The target was a glyoxalase/bleomycin resistance protein/dioxygenase from Actinomycetes.

Target sequence: MPELPEKAAGSAGVVSHIGLCVSDYERSLRFYTEGLGFEVAEGYDIGSSLAGLAEVEPPVRCRSQMIVKGHTKLELLGWKTPTAEGSALTTRAQIGFTHLSVYVDDLAATEALLVSLGATPIERTRTRVPMPDGAMDVLFLADPDGIRVELVQVTREPGVQ

Starting minibinder: LNKDYYLAMIYNYIDEDGDKYYRIELYKKDGDEFKEYADVSISEDYEDLAERTYERIYEKYILQ

Modelled complex:
Amino acid sequence: MPELPEKAAGSAGVVSHIGLCVSDYERSLRFYTEGLGFEVAEGYDIGSSLAGLAEVEPPVRCRSQMIVKGHTKLELLGWKTPTAEGSALTTRAQIGFTHLSVYVDDLAATEALLVSLGATPIERTRTRVPMPDGAMDVLFLADPDGIRVELVQVTREPGVQ
Amino acid sequence: LNKDYYLAMIYNYIDEDGDKYYRIELYKKDGDEFKEYADVSISEDYEDLAERTYERIYEKYILQ
């Protein structure tokens, strides 16, 4: 039987994780770890005993892989049974979770790396926002499943306080 | 080398469906024993991902 996690007193209100259902577990694992610098954390093999929690009918085979970056934990859900269904959101004014946003030191380098790992830049979103002491560069990409990832680079001009 | 961690690769982990994986397990010292700290299973078809994932964990936790 799985061991229940100890509940820490006063830990309520902390976000545990955000789940992403992906169509190809290893492709997404590579994308988020090698591309965006997430690190593997704990993982679980979800079976039919948790069919109720998963809101599916048995048989159930799903890999739940936690990956972390700083204080953000994502859960990659790789379904073997049942096969994952649907697609990432196709419009921006659609109700639901929309994107992940990541600060980067070098947007051009990160963009090139993510493209090599299966991302598609959404070129119309490439935006430079001038600021009094620098600029903010923003770009959305679609991950291999179409899940939106926003890159944000903040640049400060030398000598500006 | 950082002795507070132990990193293992299991080459022929087989799941309930008979599918083969690389399994990477990172253990952290807790008193006189090591306890599992992180783990990942990677399909046999993704050897390069498994090797690079092992190397990244090794560089961060073992090499300091």
């Amino acid at each position: 039987m799985p061991e229940l996690p100890e509940k820490a007193a006063g830990s309520a209100g902390v976000v545990s994780h955000i789940g992403l259902c992906v169509s190809d577990y290893e492709r997404s694992l590579r994308f988020y770890t090698e591309g965006l610098g997430f690190e593997v954390a704990e993982g679980y093999d979800i079976g039919s005993s948790l069919a109720g929690l998963a809101e599916v009918e048995p048989p159930v085979r799903c890999r739940s892989q936690m990956i972390v970056k700083g204080h953000t934990k994502l859960e990659l859900l790789g379904w073997k049974t049942p096969t994952a269904e649907g697609s990432a959101l196709t419009t921006r004014a659609q109700i639901g979770f929309t994107h992940l946003s990541v600060y980067v030191d070098d947007l051009a380098a990160t963009e090139a790396l993510l493209v090599s790992l299966g991302a598609t830049p959404i070129e119309r979103t490439r935006t430079r926002v001038p600021m009094p002491d620098g600029a903010m560069d923003v770009l959305f990409l679609a991950d291999p499943d179409g899940i939106r990832v926003e890159l944000v680079q903040v640049t400060r001009e030398p000598g500006v306080q | 080398l950082n002795k507070d961690y132990y990193l293992a690769m299991i080459y022929n982990y087989i799941d309930e469906d008979g599918d083969k994986y690389y399994r990477i397990e990172l253990y952290k010292k807790d008193g006189d024993e090591f306890k599992e700290y992180a783990d990942v299973s990677i399909s046999e078809d993704y050897e390069d991902l498994a090797e690079r994932t092992y190397e990244r964990i090794y560089e961060k936790y073992i090499l300091q």

All structures and binding effects described here were computed, not measured.

The first mutant combined E16W and S41E, and predicted affinity fell sharply from that of the starting design. Binder E16, in a loop, had rested against target R61 and formed a salt bridge with it, which tryptophan cannot do. Binder S41, on the third strand, had only grazed target Y25, E26, R63 and Q65. The mutant could not be placed reliably on the target, so its contacts were unknown, and the starting design remained the current lead.

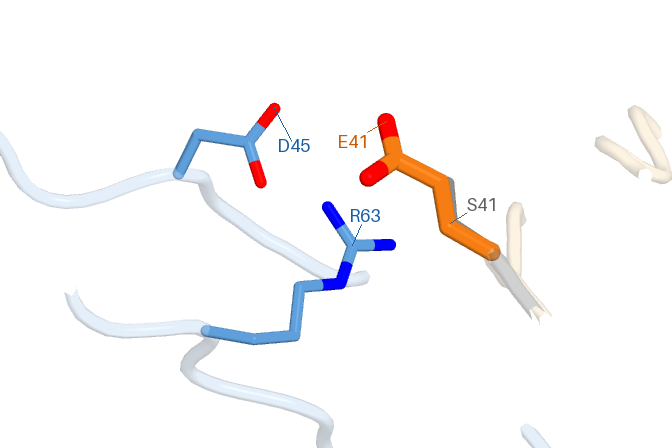
Binder S41E near target D45 and R63, with the old side chain in gray, the new one in orange and target residues in blue. Only one of the repeated predictions is pictured each time, with dashes for its possible hydrogen bonds; only those that persist from model to model count as bonds in the text.

D15Q with S43N was computed to be strongly unfavorable. Binder D15, on the first strand, had paired with target K80, and glutamine removed its charge. Binder S43, on the third strand, had lain against target E26 and hydrogen-bonded to it through the backbone. No dependable arrangement emerged to show what the new amides did.

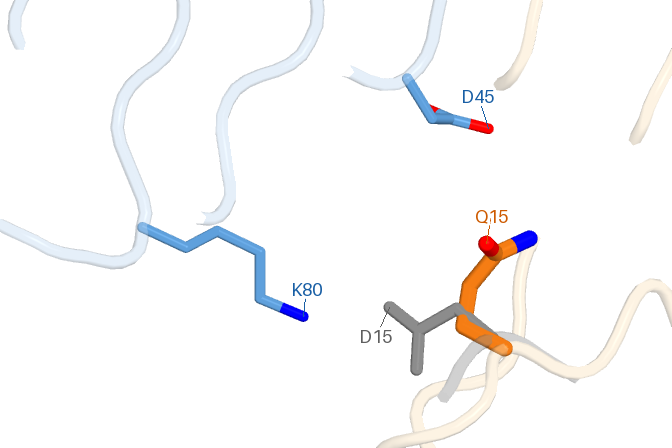
Binder D15Q, overlaid on the current lead's pose, with target D45 and K80.

E16D and S43D together were predicted to impair binding severely. The shorter binder D16 lost target R61 and merely brushed target P130, while binder D43 made no lasting contact. The salt bridge from binder D15 to target K80 also disappeared. Repulsion from target E26 may have disfavored an acid at position 43, although charge could not explain the earlier asparagine mutant.

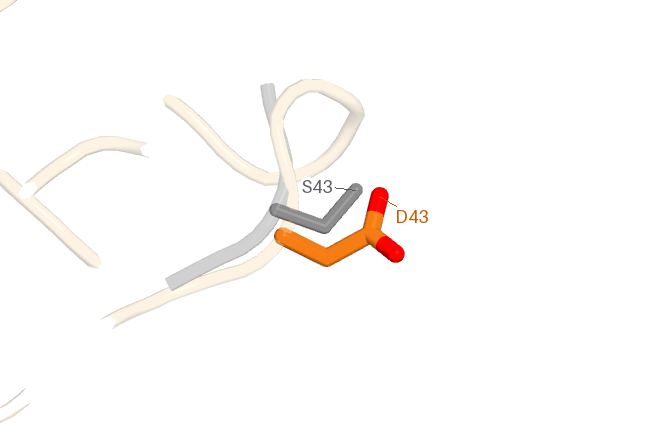
Binder S43D, with the old binder overlaid on the new pose and no target residue near enough to draw.

The mutant carrying Y46N and L49Q was far inferior by the score. Binder Y46, in a loop, had hydrogen-bonded to target D24 and leaned on target E26, while binder L49, in the helix, had nestled against target E26 and R30. The polar amides plausibly covered the carbon stems of these charged residues less well, but the modelled complex was too uncertain to confirm this.

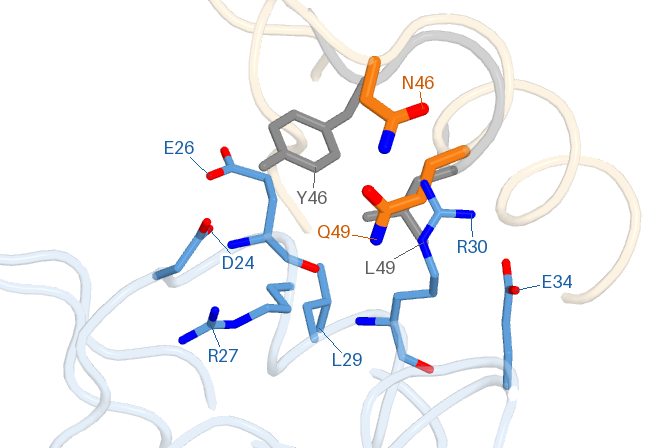
Binder L49Q and Y46N, overlaid on the current lead's pose, with target D24, E26, L29 and R30.

Pairing D15N with R52Y was expected to reduce affinity greatly, and gave no trustworthy binding geometry. Both substitutions removed a charge used in a salt bridge: binder D15 had paired with target K80, and binder R52, in the helix, with target E34. R52 had also sat near the like charge of target R30, but any relief of that repulsion was evidently not enough.

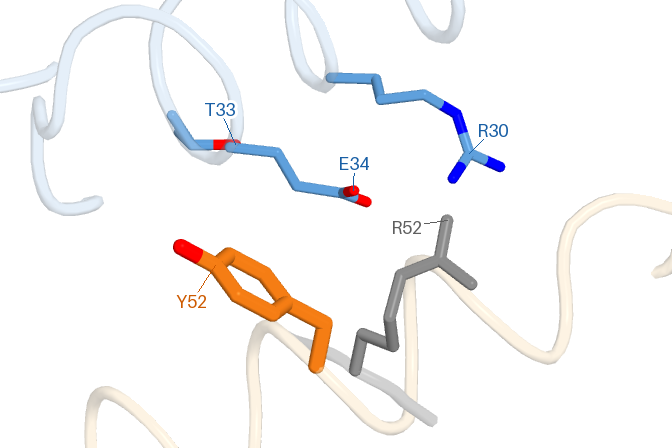
Binder R52Y with target R30, T33 and E34.

With D17G and R52K, predicted affinity was essentially unchanged, and neither substitution was kept. Binder K52 preserved the salt bridge to target E34, though not arginine's packing, and remained near target R30. In the binder loop, G17 gave up salt bridges to target R61 and K80. Binder D15 and E16 lost theirs too, while binder D19 gained one to target R61. This suggested that the loop's acids could partly stand in for one another.

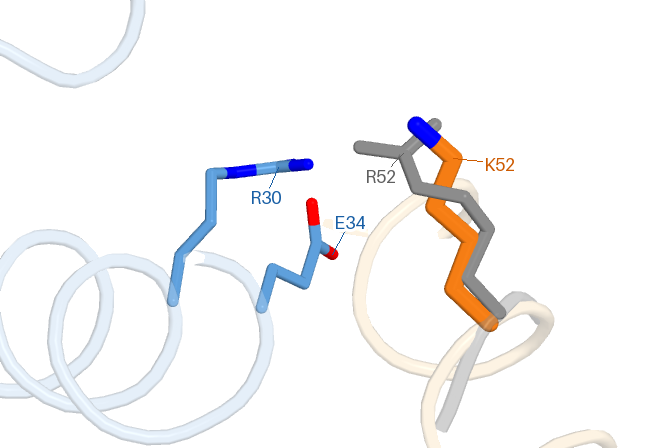
Binder R52K with target R30 and E34.

D15N returned alongside R52L, and predicted affinity fell steeply. Leucine suits a helix, but it could not replace the ionic link from binder R52 to target E34, just as asparagine could not replace that from binder D15 to target K80. The binder's placement was unresolved. Because the R52Y mutant had also carried D15N, the two positions could not be judged separately.

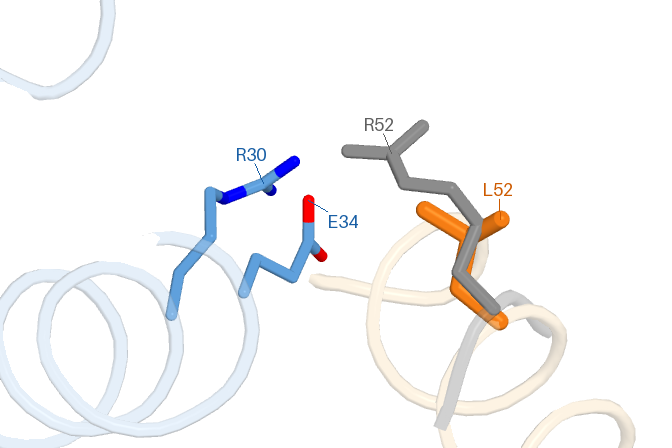
Binder R52L beside target R30 and E34.

V40T plus L49N was computed to be highly unfavorable. Binder V40, on the third strand, had sat against the target's own V40 and Q65, and binder L49 against target E26 and R30. Threonine resembles valine in shape but adds a hydroxyl, which is costly to bury without a partner. That cost remained conjecture, since no reliable complex was obtained.

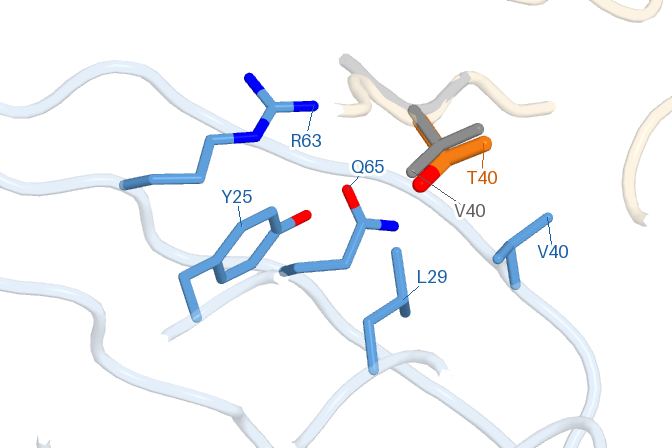
Binder V40T, overlaid on the current lead's pose, with target Y25, L29, V40, R63 and Q65.

Two tyrosines, S43Y and L49Y, were predicted to impair binding greatly. Binder S43 and L49 had both touched target E26, so two large rings might have crowded that part of the target helix. The mutant had no well-defined position in which to check this.

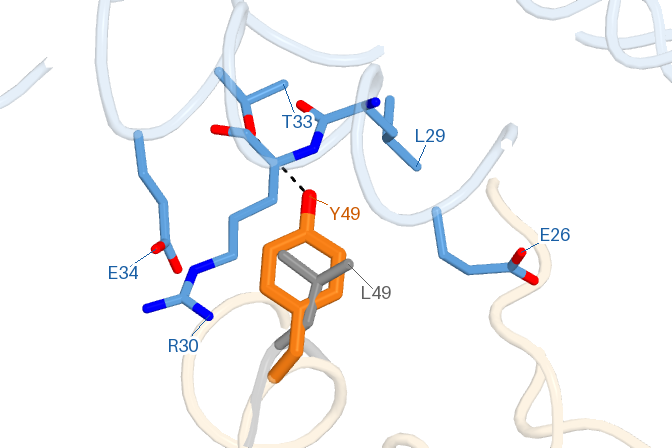
Binder L49Y with target E26, L29, R30, T33 and E34.

When L49Y was paired with S41L instead, the mutant was inferior to the current lead by the score. Binder L41 settled against target R63, and binder Y49 met target L29, R30 and E34 and hydrogen-bonded to target T33. Binder D39 rearranged its hydrogen bonds, and binder R56 gained a salt bridge to target E34. However, binder I42 lost its packing against target L29, and binder D48 its salt bridge to target R30. The tyrosine may have made its contacts at its neighbors' expense.

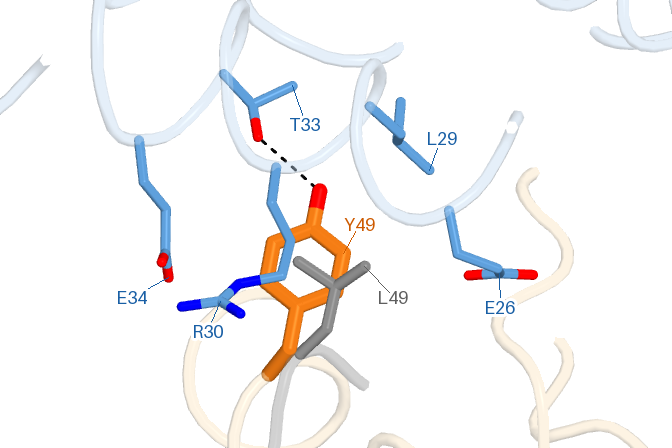
Binder L49Y among target E26, L29, R30, T33 and E34.

D17E with R56T was expected to reduce affinity drastically, and left the binding mode uncertain. Glutamate kept the charge that binder D17 had offered target R61 and K80. Binder R56 had reached from the helix to hydrogen-bond with the backbone of target T33. Threonine is much shorter and less suited to a helix, which made it a plausible cause.

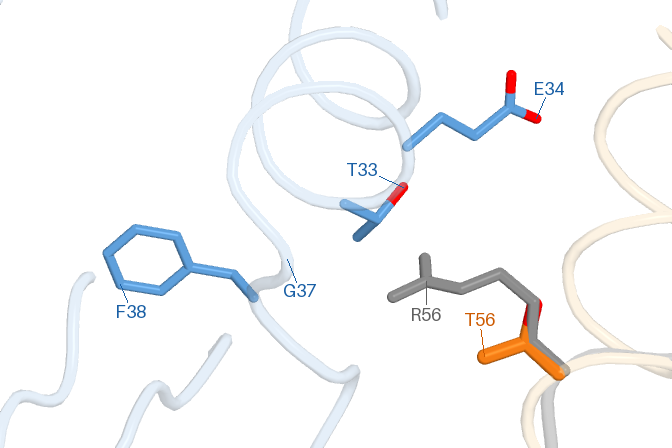
Binder R56T with target T33, E34, G37 and F38.

For Y46H and R52Y, predicted affinity fell a long way. Binder H46 still lay against target E26 but lost the hydrogen bond to target D24. Binder Y52 likewise stayed against target E34 without the salt bridge. Binder L49 gained contact with target L29, and binder R56 a salt bridge to target E39, but these apparently did not make up for the losses.

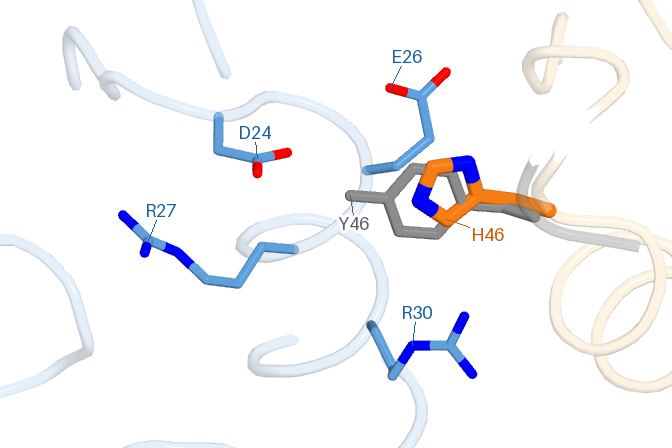
Binder Y46H with target D24, E26, R27 and R30.

A38W and D39V, neighbors on the third strand, were predicted to impair binding. Binder W38 extended alanine's contact with target A41 to E42. Binder D39 had made a backbone-to-backbone hydrogen bond with target A41, further hydrogen bonds to target G43 and Q65, and a salt bridge to target R63. V39 was left with only a backbone hydrogen bond to R63. Disturbed pairing with the target strand may have outweighed the gains, which included binder T53 meeting target V40 and binder R56 bridging to target E34.

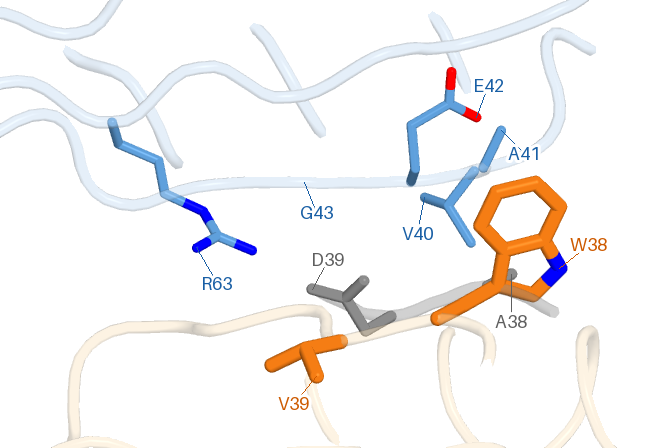
Binder D39V and A38W with target V40, A41, E42, G43 and R63.

The helix substitutions L49M and R52Q were computed to be very unfavorable. Methionine kept binder position 49 hydrophobic but altered the shape that had fitted target E26 and R30, while glutamine removed the charge that had paired with target E34. No credible complex resulted. Every neutral replacement of binder R52 had now accompanied a large predicted loss, unlike lysine, suggesting that the charge mattered.

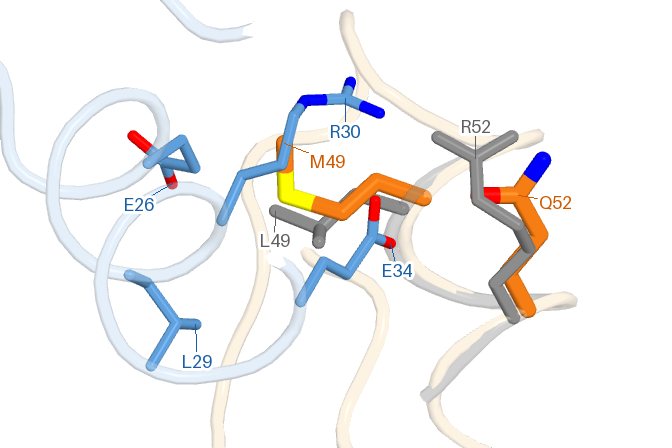
Binder L49M and R52Q, overlaid on the current lead's pose, with target E26, L29, R30 and E34.

E36L with I57L was predicted to improve binding, and this mutant became the current lead. In the helix, binder I57 had touched target V40, whereas L57 reached both target E39 and V40. Binder T53 also came against target V40. Binder R56 exchanged its hydrogen bond to the backbone of target T33 for one to the side chain, and gained a salt bridge to target E34. Leucine, which branches farther from the backbone than isoleucine, may have let the helix sit more snugly. Binder position 36, on the third strand, had no persistent target contact before or after, but an indirect contribution could not be excluded.

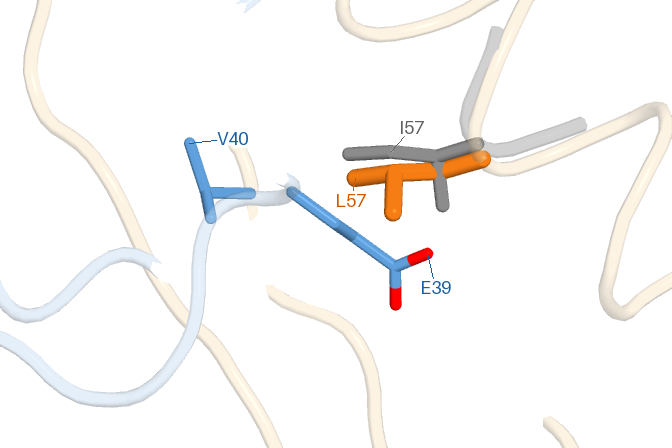
Binder I57L with target E39 and V40.

Adding R56Q and Y61H to the current lead made predicted affinity fall heavily. Binder R56 had engaged target T33 and E34, while binder Y61, farther along the helix, had rested on target E39 and hydrogen-bonded to it. Both replacements shortened the reach, and glutamine also removed a charge. Those contacts may have suffered, though the mutant could not be positioned with any certainty.

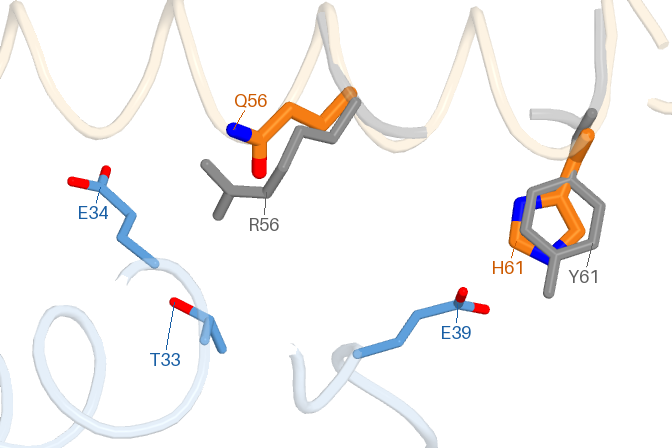
Binder R56Q and Y61H, overlaid on the current lead's pose, with target T33, E34 and E39.

With D39N and S41L, predicted affinity rose, and both were carried into the current lead. Binder N39 gave up the salt bridge to target R63 but, unlike the earlier valine, kept the hydrogen bonds to target A41, G43 and Q65. It also pressed against G43. Where serine had made only glancing contacts, binder L41 lay against target R63 and formed a backbone hydrogen bond to target Y25. Strand pairing thus seemed more important than charge at binder position 39. Neither substitution could take sole credit, and S41L had earlier been part of an unfavorable pair with L49Y.

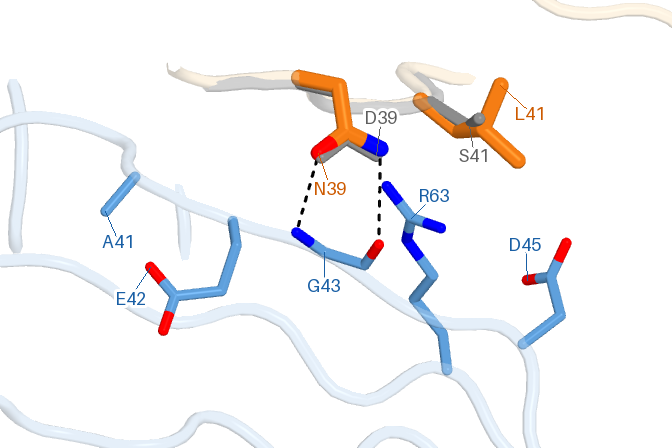
Binder D39N and S41L with target A41, E42, G43, D45 and R63.

D17E and Y27F were computed to be roughly neutral and were not retained. Binder E17 touched target R61 but lost the salt bridges to target R61 and K80. Once again, binder D19 picked up target R61 while binder D15 lost target K80. Binder position 27, on the second strand, made no stable contact with either ring. The tolerance of D17E here pointed toward R56T as the cause of the earlier loss, although the background differed.

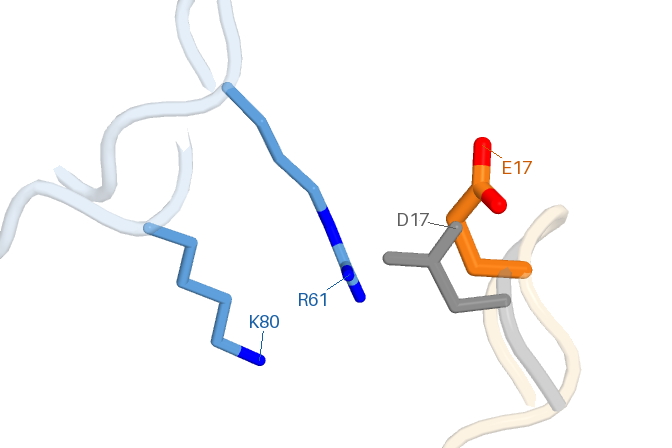
Binder D17E with target R61 and K80.

Y5F with T53I was about level with the current lead by the score, so neither was adopted. In the helix, binder I53 kept target V40 and added target L29, but binder I42 lost its own contact with L29, so the gain may simply have been a trade. Binder position 5, on the first strand, still made no steady contact, while binder Y37 newly touched target K7.

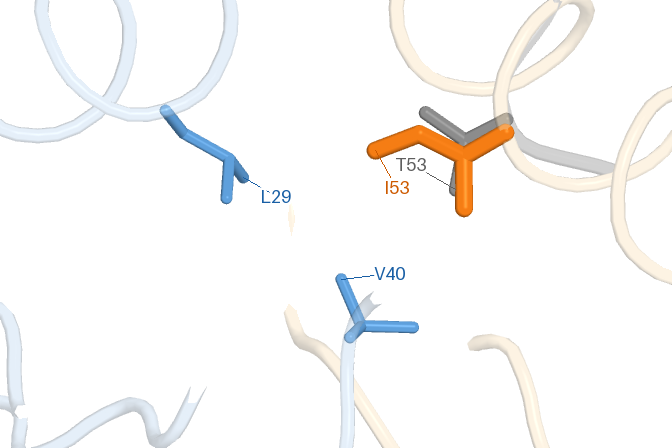
Binder T53I with target L29 and V40.

The best design overall carried E36L, D39N, S41L and I57L. It was superior to the starting design by the score, and its interface was predicted with confidence.

Final minibinder: LNKDYYLAMIYNYIDEDGDKYYRIELYKKDGDEFKLYANVLISEDYEDLAERTYERLYEKYILQ

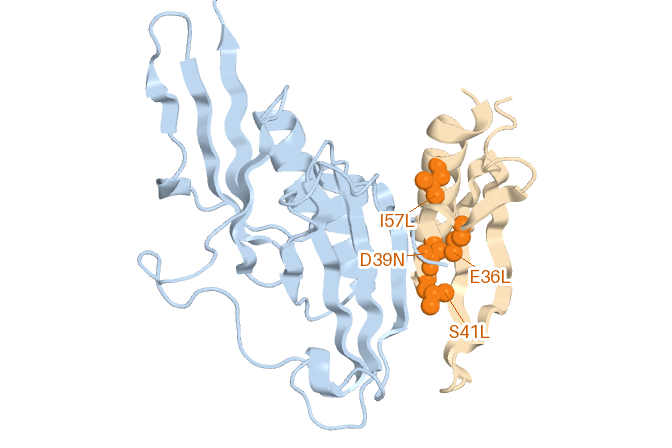
The whole final complex, with the target in pale blue, the binder in pale orange and side chains differing from the start as orange spheres.

The predictions favored a binder whose third strand paired with the target around A41 and G43. On that binder strand, N39 supplied hydrogen bonds, the hydrophobic V40, L41 and I42 covered target V40, R63 and L29, and the small S43 fitted against target E26. They also favored keeping binder Y46 and L49 over target E26, with leucine at binder position 57 against target E39 and V40. The helix matched the target's charges: binder D48 faced target R30, basic residues at 52 and 56 faced target E34, and binder K60, joined by the hydrogen-bonding Y61, faced target E39. Acids at binder positions 15 to 19 complemented target R61 and K80, although individual salt bridges there appeared exchangeable.

Because substitutions always came in pairs, each single-position preference was an inference. With that limit, the predictions argued against neutralizing binder D15, R52 or R56, replacing E16, S43, Y46 or L49, making V40 polar, or disrupting the strand hydrogen bonds at position 39.